# Point mutations in an antibody Fv designed against a FeoA-like protein

The target is a bacterial ferrous iron transporter FeoA-like domain-containing protein.

Target sequence: MMPLTMAKAGETVTVRKISGKDDVRQHLAELGFVVDSAVTVVSEIGGNLIVQVKDSRIALDKTMANRIMI

Starting Fv, numbered sequentially along each chain: VH: QVQLVQSGAEVKKPGSSVKVSCKASGGSLINHGVSWVRQAPGQGLEYLGWIMVFFETAKYNEKFKGRVTITADKSTSTAYMELSSLRSEDTAVYYCAREDISEDGNDITFYWGQGTMVTVSS VL: DVVMTQSPLSLPVTLGQPASISCRSSQSLVNSNGNTLLYWFQQRPGQSPRRLIYKASNRDSGVPDRFSGSGSGTDFTLKISRVEAEDVGVYYCMQMLGEISTFGQGTKLEIK

Computed backbone of the complex, before any changes:
């Protein structure tokens, strides 16, 4: 199991676990980051990981991205 | 079309604090980053930091760490930058900019506010 | 910190002539997916900055085709093929590789 920050651009991965406080987990879930969801890493800009989840493009700072285990 | 409207010009004494607001109209800040940049008279652009509004997580230029605080109010789509312990060299125009992810996800674009002049003088 | 160094800092140009501005970064601006995170901004007197070029060579929407960006790795150039009066202002390069963006010192373009 590794954090989302270790995925390569263009790679589609599956969320295995979301770590952190309940508030952080809830915020991520509201954006579509739940166990078994597919996430595609699109790019990295300004220290943010730009990802596709469902129909949305989301910018995650590395702290947030490290909480998403794939 | 989103527009960012910043609070009005301020005159401050050394040692005080200033808080500049940046409100989105015709759009929202909640799913965006907001950057803060300043420019002293006759000088170049200097990046202060940014906030990811949804997560309320901010990052700061180390030069300003300890004096700058960047926050946001999700309910009013307003971002704030507060600079404390003001000095004369903090006299500058302060800009906010909303960061937008491009359609292909490979770029971030900026929508700038109009700027807020902060003058620090005794 | 990624240091951005521009030259020249002052650029007087005759109307209708070309202009060229250099920007050098202290480290490569290529990210993990091959994009070069180098940007050019124009700031006209009294105005907010306006993005001209993104990812080293792509013109932003509404930017005249007389503006072009080129370069790779650490060395970048903004060219204006034929300077017009409306081009007066200061031009900045900026990197977005790091968490905190940094700007070059600026190049003041003036009509002589």
């Amino acid at each position: 199991m590794m954090p989302l920050t270790m995925a390569k651009a263009g790679e589609t991965v599956t969320v295995r676990k979301i770590s952190g406080k309940d508030d952080v987990r809830q915020h991520l879930a509201e954006l579509g980051f739940v166990v078994d969801s597919a996430v595609t890493v699109v790019s990295e800009i300004g220290g943010n990981l730009i990802v596709q989840v469902k129909d949305s493009r989301i910018a995650l700072d590395k702290t947030m991205a490290n909480r998403i285990m794939i | 079309q989103v527009q960012l409207v910043q609070s009005g010009a301020e005159v401050k004494k050394p040692g005080s604090s200033v808080k500049v607001s940046c409100k989105a109209s015709g759009g929202s800040l909640i799913n965006h980053g907001v950057s803060w940049v300043r420019q002293a008279p006759g000088q170049g652009l200097e990046y202060l930091g940014w906030i990811m509004v949804f997560f309320e997580t901010a990052k700061y230029n180390e030069k300003f760490k300890g004096r700058v605080t960047i926050t946001a109010d999700k309910s009013t789509s307003t971002a704030y930058m507060e600079l404390s312990s003001l000095r004369s060299e903090d006299t500058a125009v302060y800009y906010c900019a909303r960061e937008d992810i491009s359609e292909d996800g490979n770029d971030i674009t900026f929508y700038w506010g109009q700027g807020t002049m902060v003058t620090v003088s005794s | 910190d990624v240091v951005m160094t521009q030259s020249p800092l002052s650029l007087p140009v005759t109307l209708g002539q070309p202009a060229s501005i250099s920007c050098r970064s202290s480290q490569s601006l290529v990210n993990s997916n091959g994009n070069t995170l180098l940007y050019w901004f124009q700031q006209r007197p009294g105005q907010s900055p306006r993005r001209l070029i993104y990812k080293a060579s792509n013109r932003d929407s509404g930017v005249p085709d007389r503006f072009s960006g080129s370069g790779s790795g650490t060395d970048f150039t903004l060219k204006i093929s034929r300077v017009e009066a409306e081009d007066v202002g200061v031009y900045y390069c900026m990197q977005m590789l790091g968490e905190i963006s940094t700007f070059g010192q600026g190049t003041k373009l003036e009509i002589k």

All structures and mutational effects described here are computational predictions, not experimental measurements.

## 1. Light N31D

Light Asn31, in CDR-L1, hydrogen-bonds to the backbone of target Glu44 and is changed to aspartate. Predicted affinity is far lower, and the starting design remains the parent. The mutant cannot be placed reliably on the target. Aspartate keeps the shape of asparagine but lacks its side-chain hydrogen-bond donor and brings a negative charge near a glutamate; either change could account for the loss.

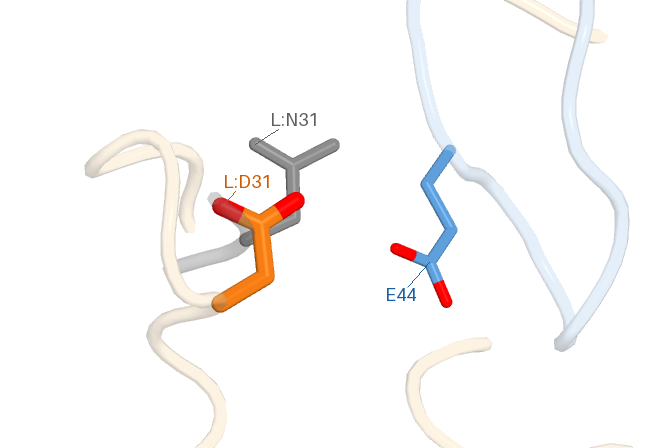
Light N31D beside target Glu44, with the old side chain in gray, the new one in orange and the target in blue. Here and below, any dashes link polar atoms that lie close in one sampled model; the text counts only contacts that most of the models share.

## 2. Heavy E103K

This mutation reverses the charge of heavy Glu103, a CDR-H3 residue whose backbone hydrogen-bonds to target Arg57. The mutant ranks level with the parent and is not kept. Lysine makes the same bond, and a contact through the main chain probably depends little on side-chain charge.

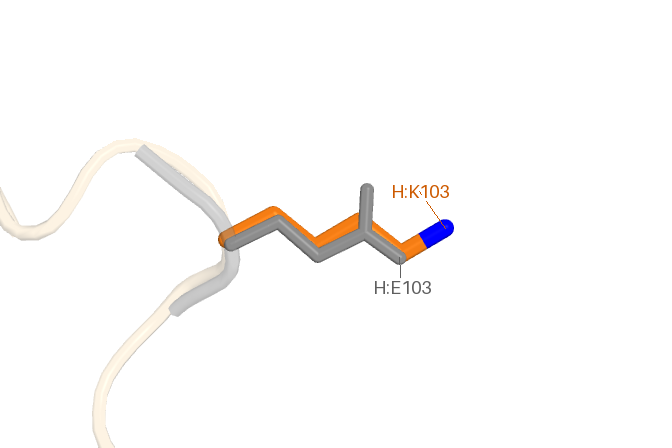
Close-up of the heavy E103K site.

## 3. Heavy T57H

Histidine replaces heavy Thr57 of CDR-H2, which only grazes target Asp61 and Met64. Predicted affinity is essentially unchanged, so threonine stays. The histidine hydrogen-bonds to target Asp61 and packs against both it and Thr63, while heavy Met52 gains contact with target Leu60 and Asp61. The contacts do not explain why these additions bring no benefit.

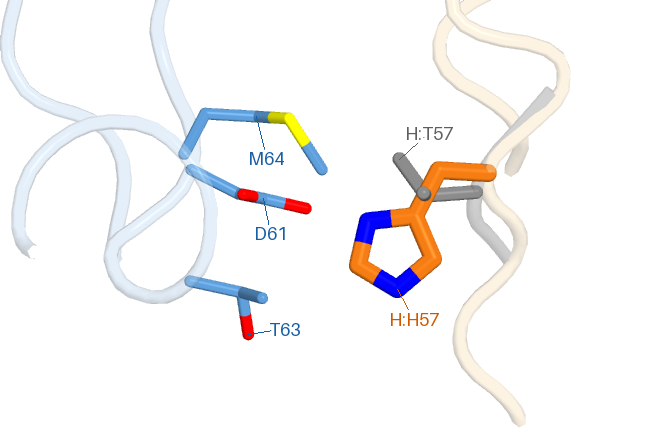
Heavy T57H with target Asp61, Thr63 and Met64.

## 4. Light L37Y

Light Leu37, in CDR-L1, rests against Ile45 on a target strand and is mutated to tyrosine. The mutant ranks far lower than the parent and is discarded. No dependable binding mode emerges. A plausible reading is that the longer, rigid ring and its hydroxyl cannot fit where leucine meets the target isoleucine.

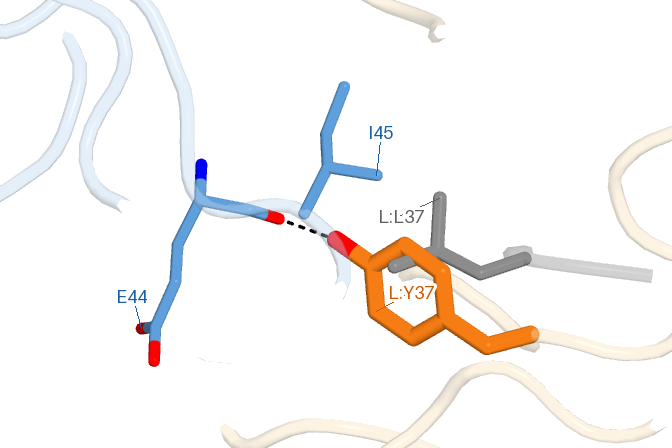
Light L37Y with target Glu44 and Ile45.

## 5. Heavy I108L

Heavy Ile108, in CDR-H3, also packs against target Ile45 and is exchanged for its isomer leucine. The ranking hardly moves, and the parent is retained. Leucine keeps that contact and reaches target Ile50 as well. This hydrophobic patch seems to accept either branching pattern in an aliphatic side chain of this size.

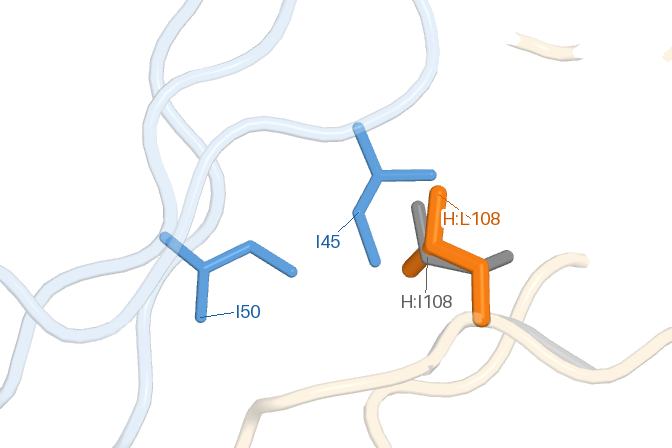
Heavy I108L with target Ile45 and Ile50.

## 6. Heavy D104W

Tryptophan is substituted for heavy Asp104, a CDR-H3 residue in marginal contact with target Val42 and Arg57. The result is a much lower predicted affinity, and aspartate stays. The modelled complex is too uncertain to assign contacts, and the slight original ones do not explain so large a drop. The indole may be too bulky, or aspartate may help shape the loop.

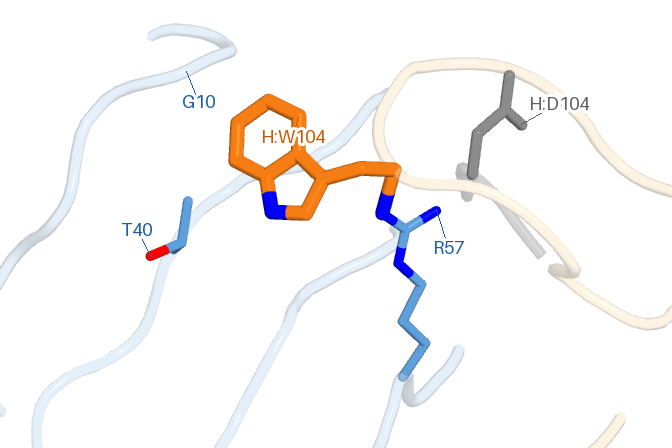
Heavy D104W with target Gly10, Thr40 and Arg57.

## 7. Heavy I101V

Heavy Ile101, in CDR-H3, lies across the target strand residues Ile50, Arg57, Ile58 and Ala59, and is shortened to valine. This mutant ranks lower and is dropped. Valine retains only the packing against target Ile50, although heavy Trp50 picks up a contact with target Asp61. The extra carbon of isoleucine appears to supply the reach needed to cover this surface.

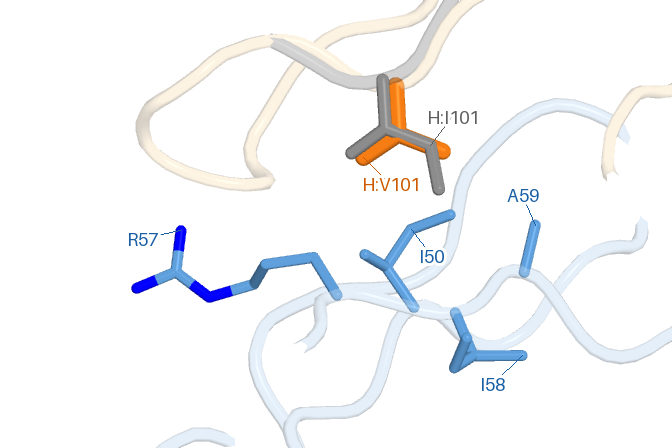
Heavy I101V with target Ile50, Arg57, Ile58 and Ala59.

## 8. Heavy M52Q

Heavy Met52, in CDR-H2, packs against target Ala59 and is changed to glutamine. Predicted affinity is higher, and the mutant becomes the parent. In place of that packing, glutamine forms a hydrogen bond to target Asn48. An amide of similar length probably suits this partly polar site better than a thioether does.

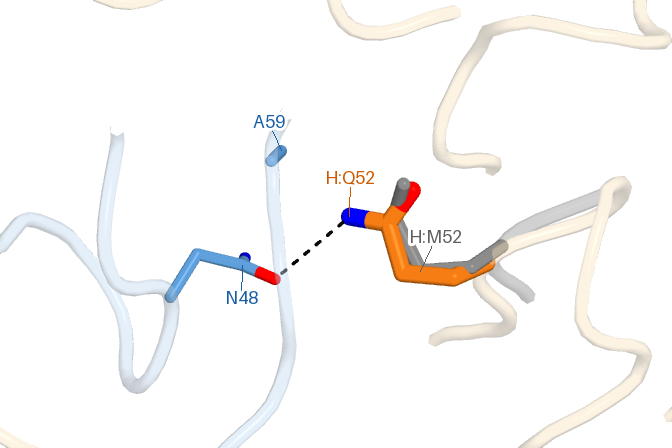
Heavy M52Q with target Asn48 and Ala59.

## 9. Heavy S28K

Lysine replaces heavy Ser28, a CDR-H1 residue with no persistent target contact. The mutant ranks about the same as the M52Q parent and is not carried forward. Lysine also finds no steady partner, so its charge presumably remains in solvent.

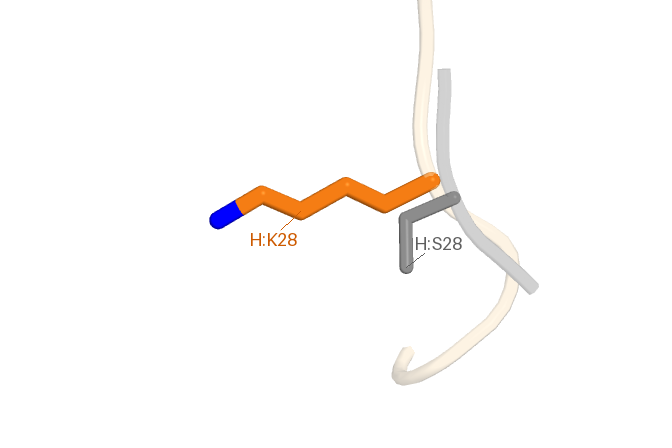
Close-up of the heavy S28K site.

## 10. Heavy N106A

Heavy Asn106, in CDR-H3, brushes target Val42, Ser43 and Ile45 and is trimmed to alanine. There is no appreciable change in predicted affinity, and the parent stands. Alanine still lightly touches target Val42 and Ser43, and the amide apparently contributes little.

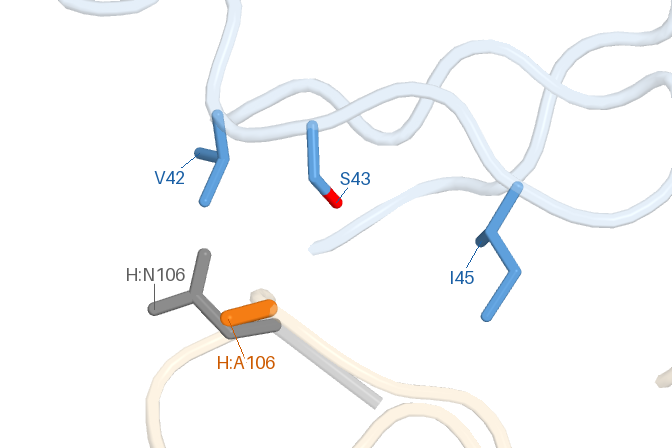
Heavy N106A with target Val42, Ser43 and Ile45.

## 11. Heavy F54R

Heavy Phe54, in CDR-H2, sits against His27 and Leu31 on a target helix and is mutated to arginine. The mutant ranks far lower and is set aside. Its position on the target cannot be predicted with confidence. Placing a charged guanidinium group against the nonpolar target Leu31 would likely carry a desolvation cost.

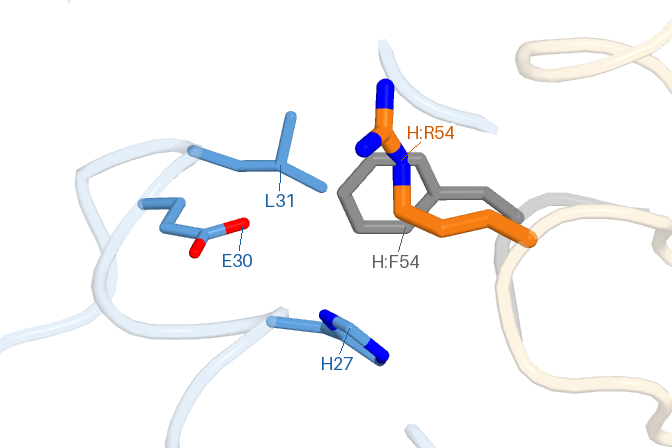
Heavy F54R laid onto the parent's pose, with target His27, Glu30 and Leu31.

## 12. Light G98Q

Glutamine is introduced at light Gly98 of CDR-L3, which skims the target loop residues Gly46 and Gly47. Predicted affinity is comparable to the parent's, and glycine is retained. Glutamine makes the same faint contacts, suggesting that there is room for a side chain but little for this one to engage.

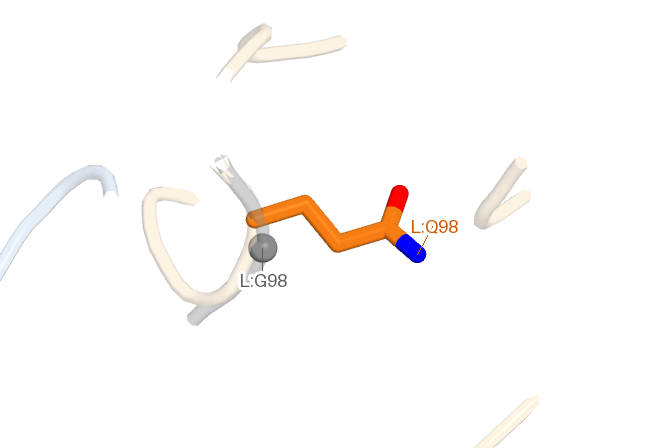
Close-up of the light G98Q site.

## 13. Heavy F54L

Heavy Phe54, which packs against target His27 and Leu31, is now changed to leucine. The mutant ranks higher, and F54L joins M52Q in the parent. Leucine keeps only the His27 contact. Nearby, heavy Phe55 loses its own contact with target His27, and heavy Thr57 gains one with target Asp61. These shifts do not clearly explain the gain. Together with the arginine result, it suggests that the helix favors a nonpolar side chain here and accommodates a smaller one more easily.

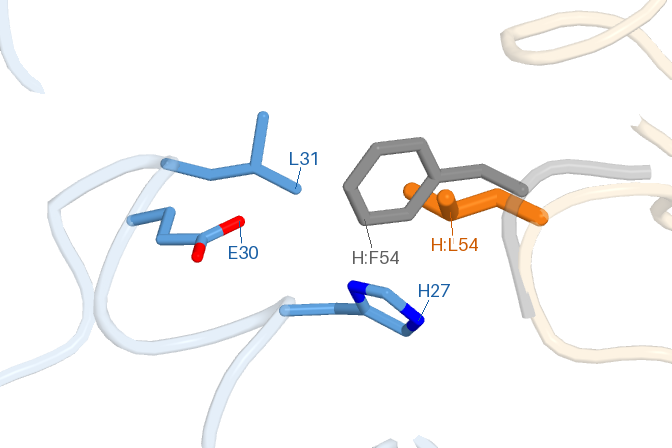
Heavy F54L with target His27, Glu30 and Leu31.

## 14. Heavy I108Y

Tyrosine replaces heavy Ile108, which in the current parent contacts target Ile45 and Ile50. Predicted affinity is much lower, so isoleucine stays. Tyrosine keeps the Ile45 contact and hydrogen-bonds to target Asn48, but gives up Ile50. Heavy Gln52 loses its bond to Asn48, and heavy Trp50 and Thr57 no longer pack against target Asp61. Since leucine is tolerated here in an earlier parent, the larger, polar-tipped ring probably displaces CDR-H2, at a cost its new bond does not repay.

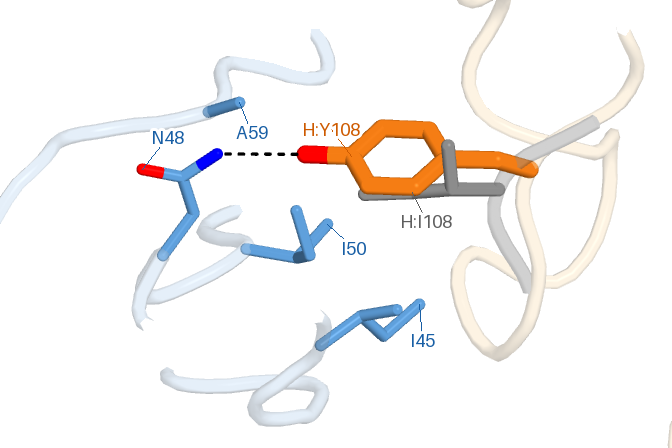
Heavy I108Y with target Ile45, Asn48, Ile50 and Ala59.

## 15. Heavy I30R

Heavy Ile30, in CDR-H1, has no consistent contact with the target and is mutated to arginine. The mutant ranks higher than the parent and replaces it. Arginine forms a salt bridge with Glu30 on the target helix. Heavy Gln52 switches its hydrogen bond from target Asn48 to the backbone of Ala59, while heavy Trp50 and Phe55 gain packing against target Asn48 and His27, respectively. Heavy Thr57 loses target Asp61, and heavy Ile108 loses target Ile50. The salt bridge is the likeliest source of the gain, since this charge, unlike that of heavy S28K, reaches a partner, although the rearrangements may contribute.

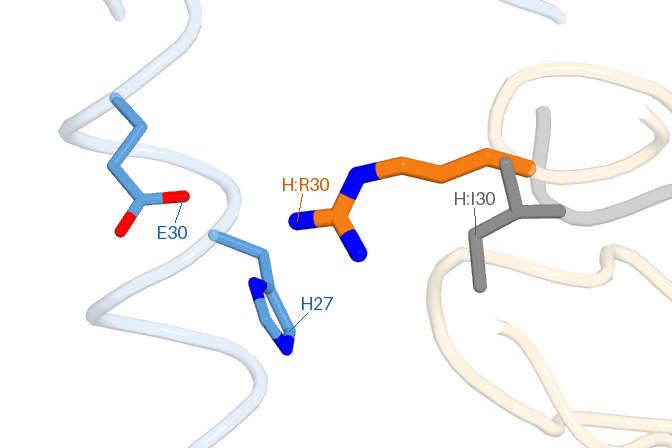
Heavy I30R with target His27 and Glu30.

## Final design and interface preferences

The best design carries heavy I30R+M52Q+F54L, with the light chain unchanged. It ranks far higher than the starting Fv, and its interface is predicted with confidence.

Final Fv: VH: QVQLVQSGAEVKKPGSSVKVSCKASGGSLRNHGVSWVRQAPGQGLEYLGWIQVLFETAKYNEKFKGRVTITADKSTSTAYMELSSLRSEDTAVYYCAREDISEDGNDITFYWGQGTMVTVSS VL: DVVMTQSPLSLPVTLGQPASISCRSSQSLVNSNGNTLLYWFQQRPGQSPRRLIYKASNRDSGVPDRFSGSGSGTDFTLKISRVEAEDVGVYYCMQMLGEISTFGQGTKLEIK

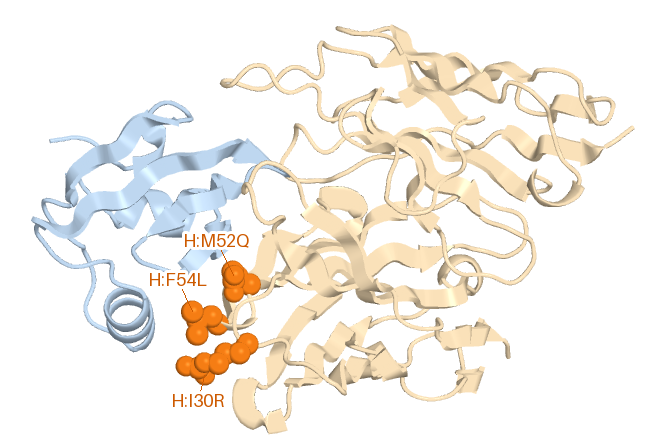
The final complex, with the target in pale blue, the Fv in pale orange and side chains that differ from the start as orange spheres.

On the target's helical surface, the predictions favor nonpolar packing flanked by a paired charge. In the final model, heavy Leu54 contacts target His27 and Leu31, and heavy Phe55 covers target Val24, His27, Leu28, Leu60 and Met64. Heavy Arg30 pairs with target Glu30, and heavy framework Lys74 hydrogen-bonds to target His27.

On the strands, they favor medium-sized aliphatic side chains: isoleucine at heavy 101, isoleucine or leucine at heavy 108, and leucine at light 37. The last two positions join light Met96 around target Ile45. Amides are preferred at heavy 52 and light 31, where they bond to the target backbone at Ala59 and Glu44. Heavy Trp50 and Lys59, neither of them varied, engage target Asn48. The backbones of heavy Glu103, heavy Gly105 and light Met96 bond to target Arg57, Ser43 and Gly46, respectively.

The substitutions tried at heavy 28, 57, 103 and 106 and light 98 make little predicted difference. The predictions argue against tyrosine beside target Ile45, tryptophan at heavy 104, a shorter side chain at heavy 101, arginine at heavy 54 and aspartate at light 31.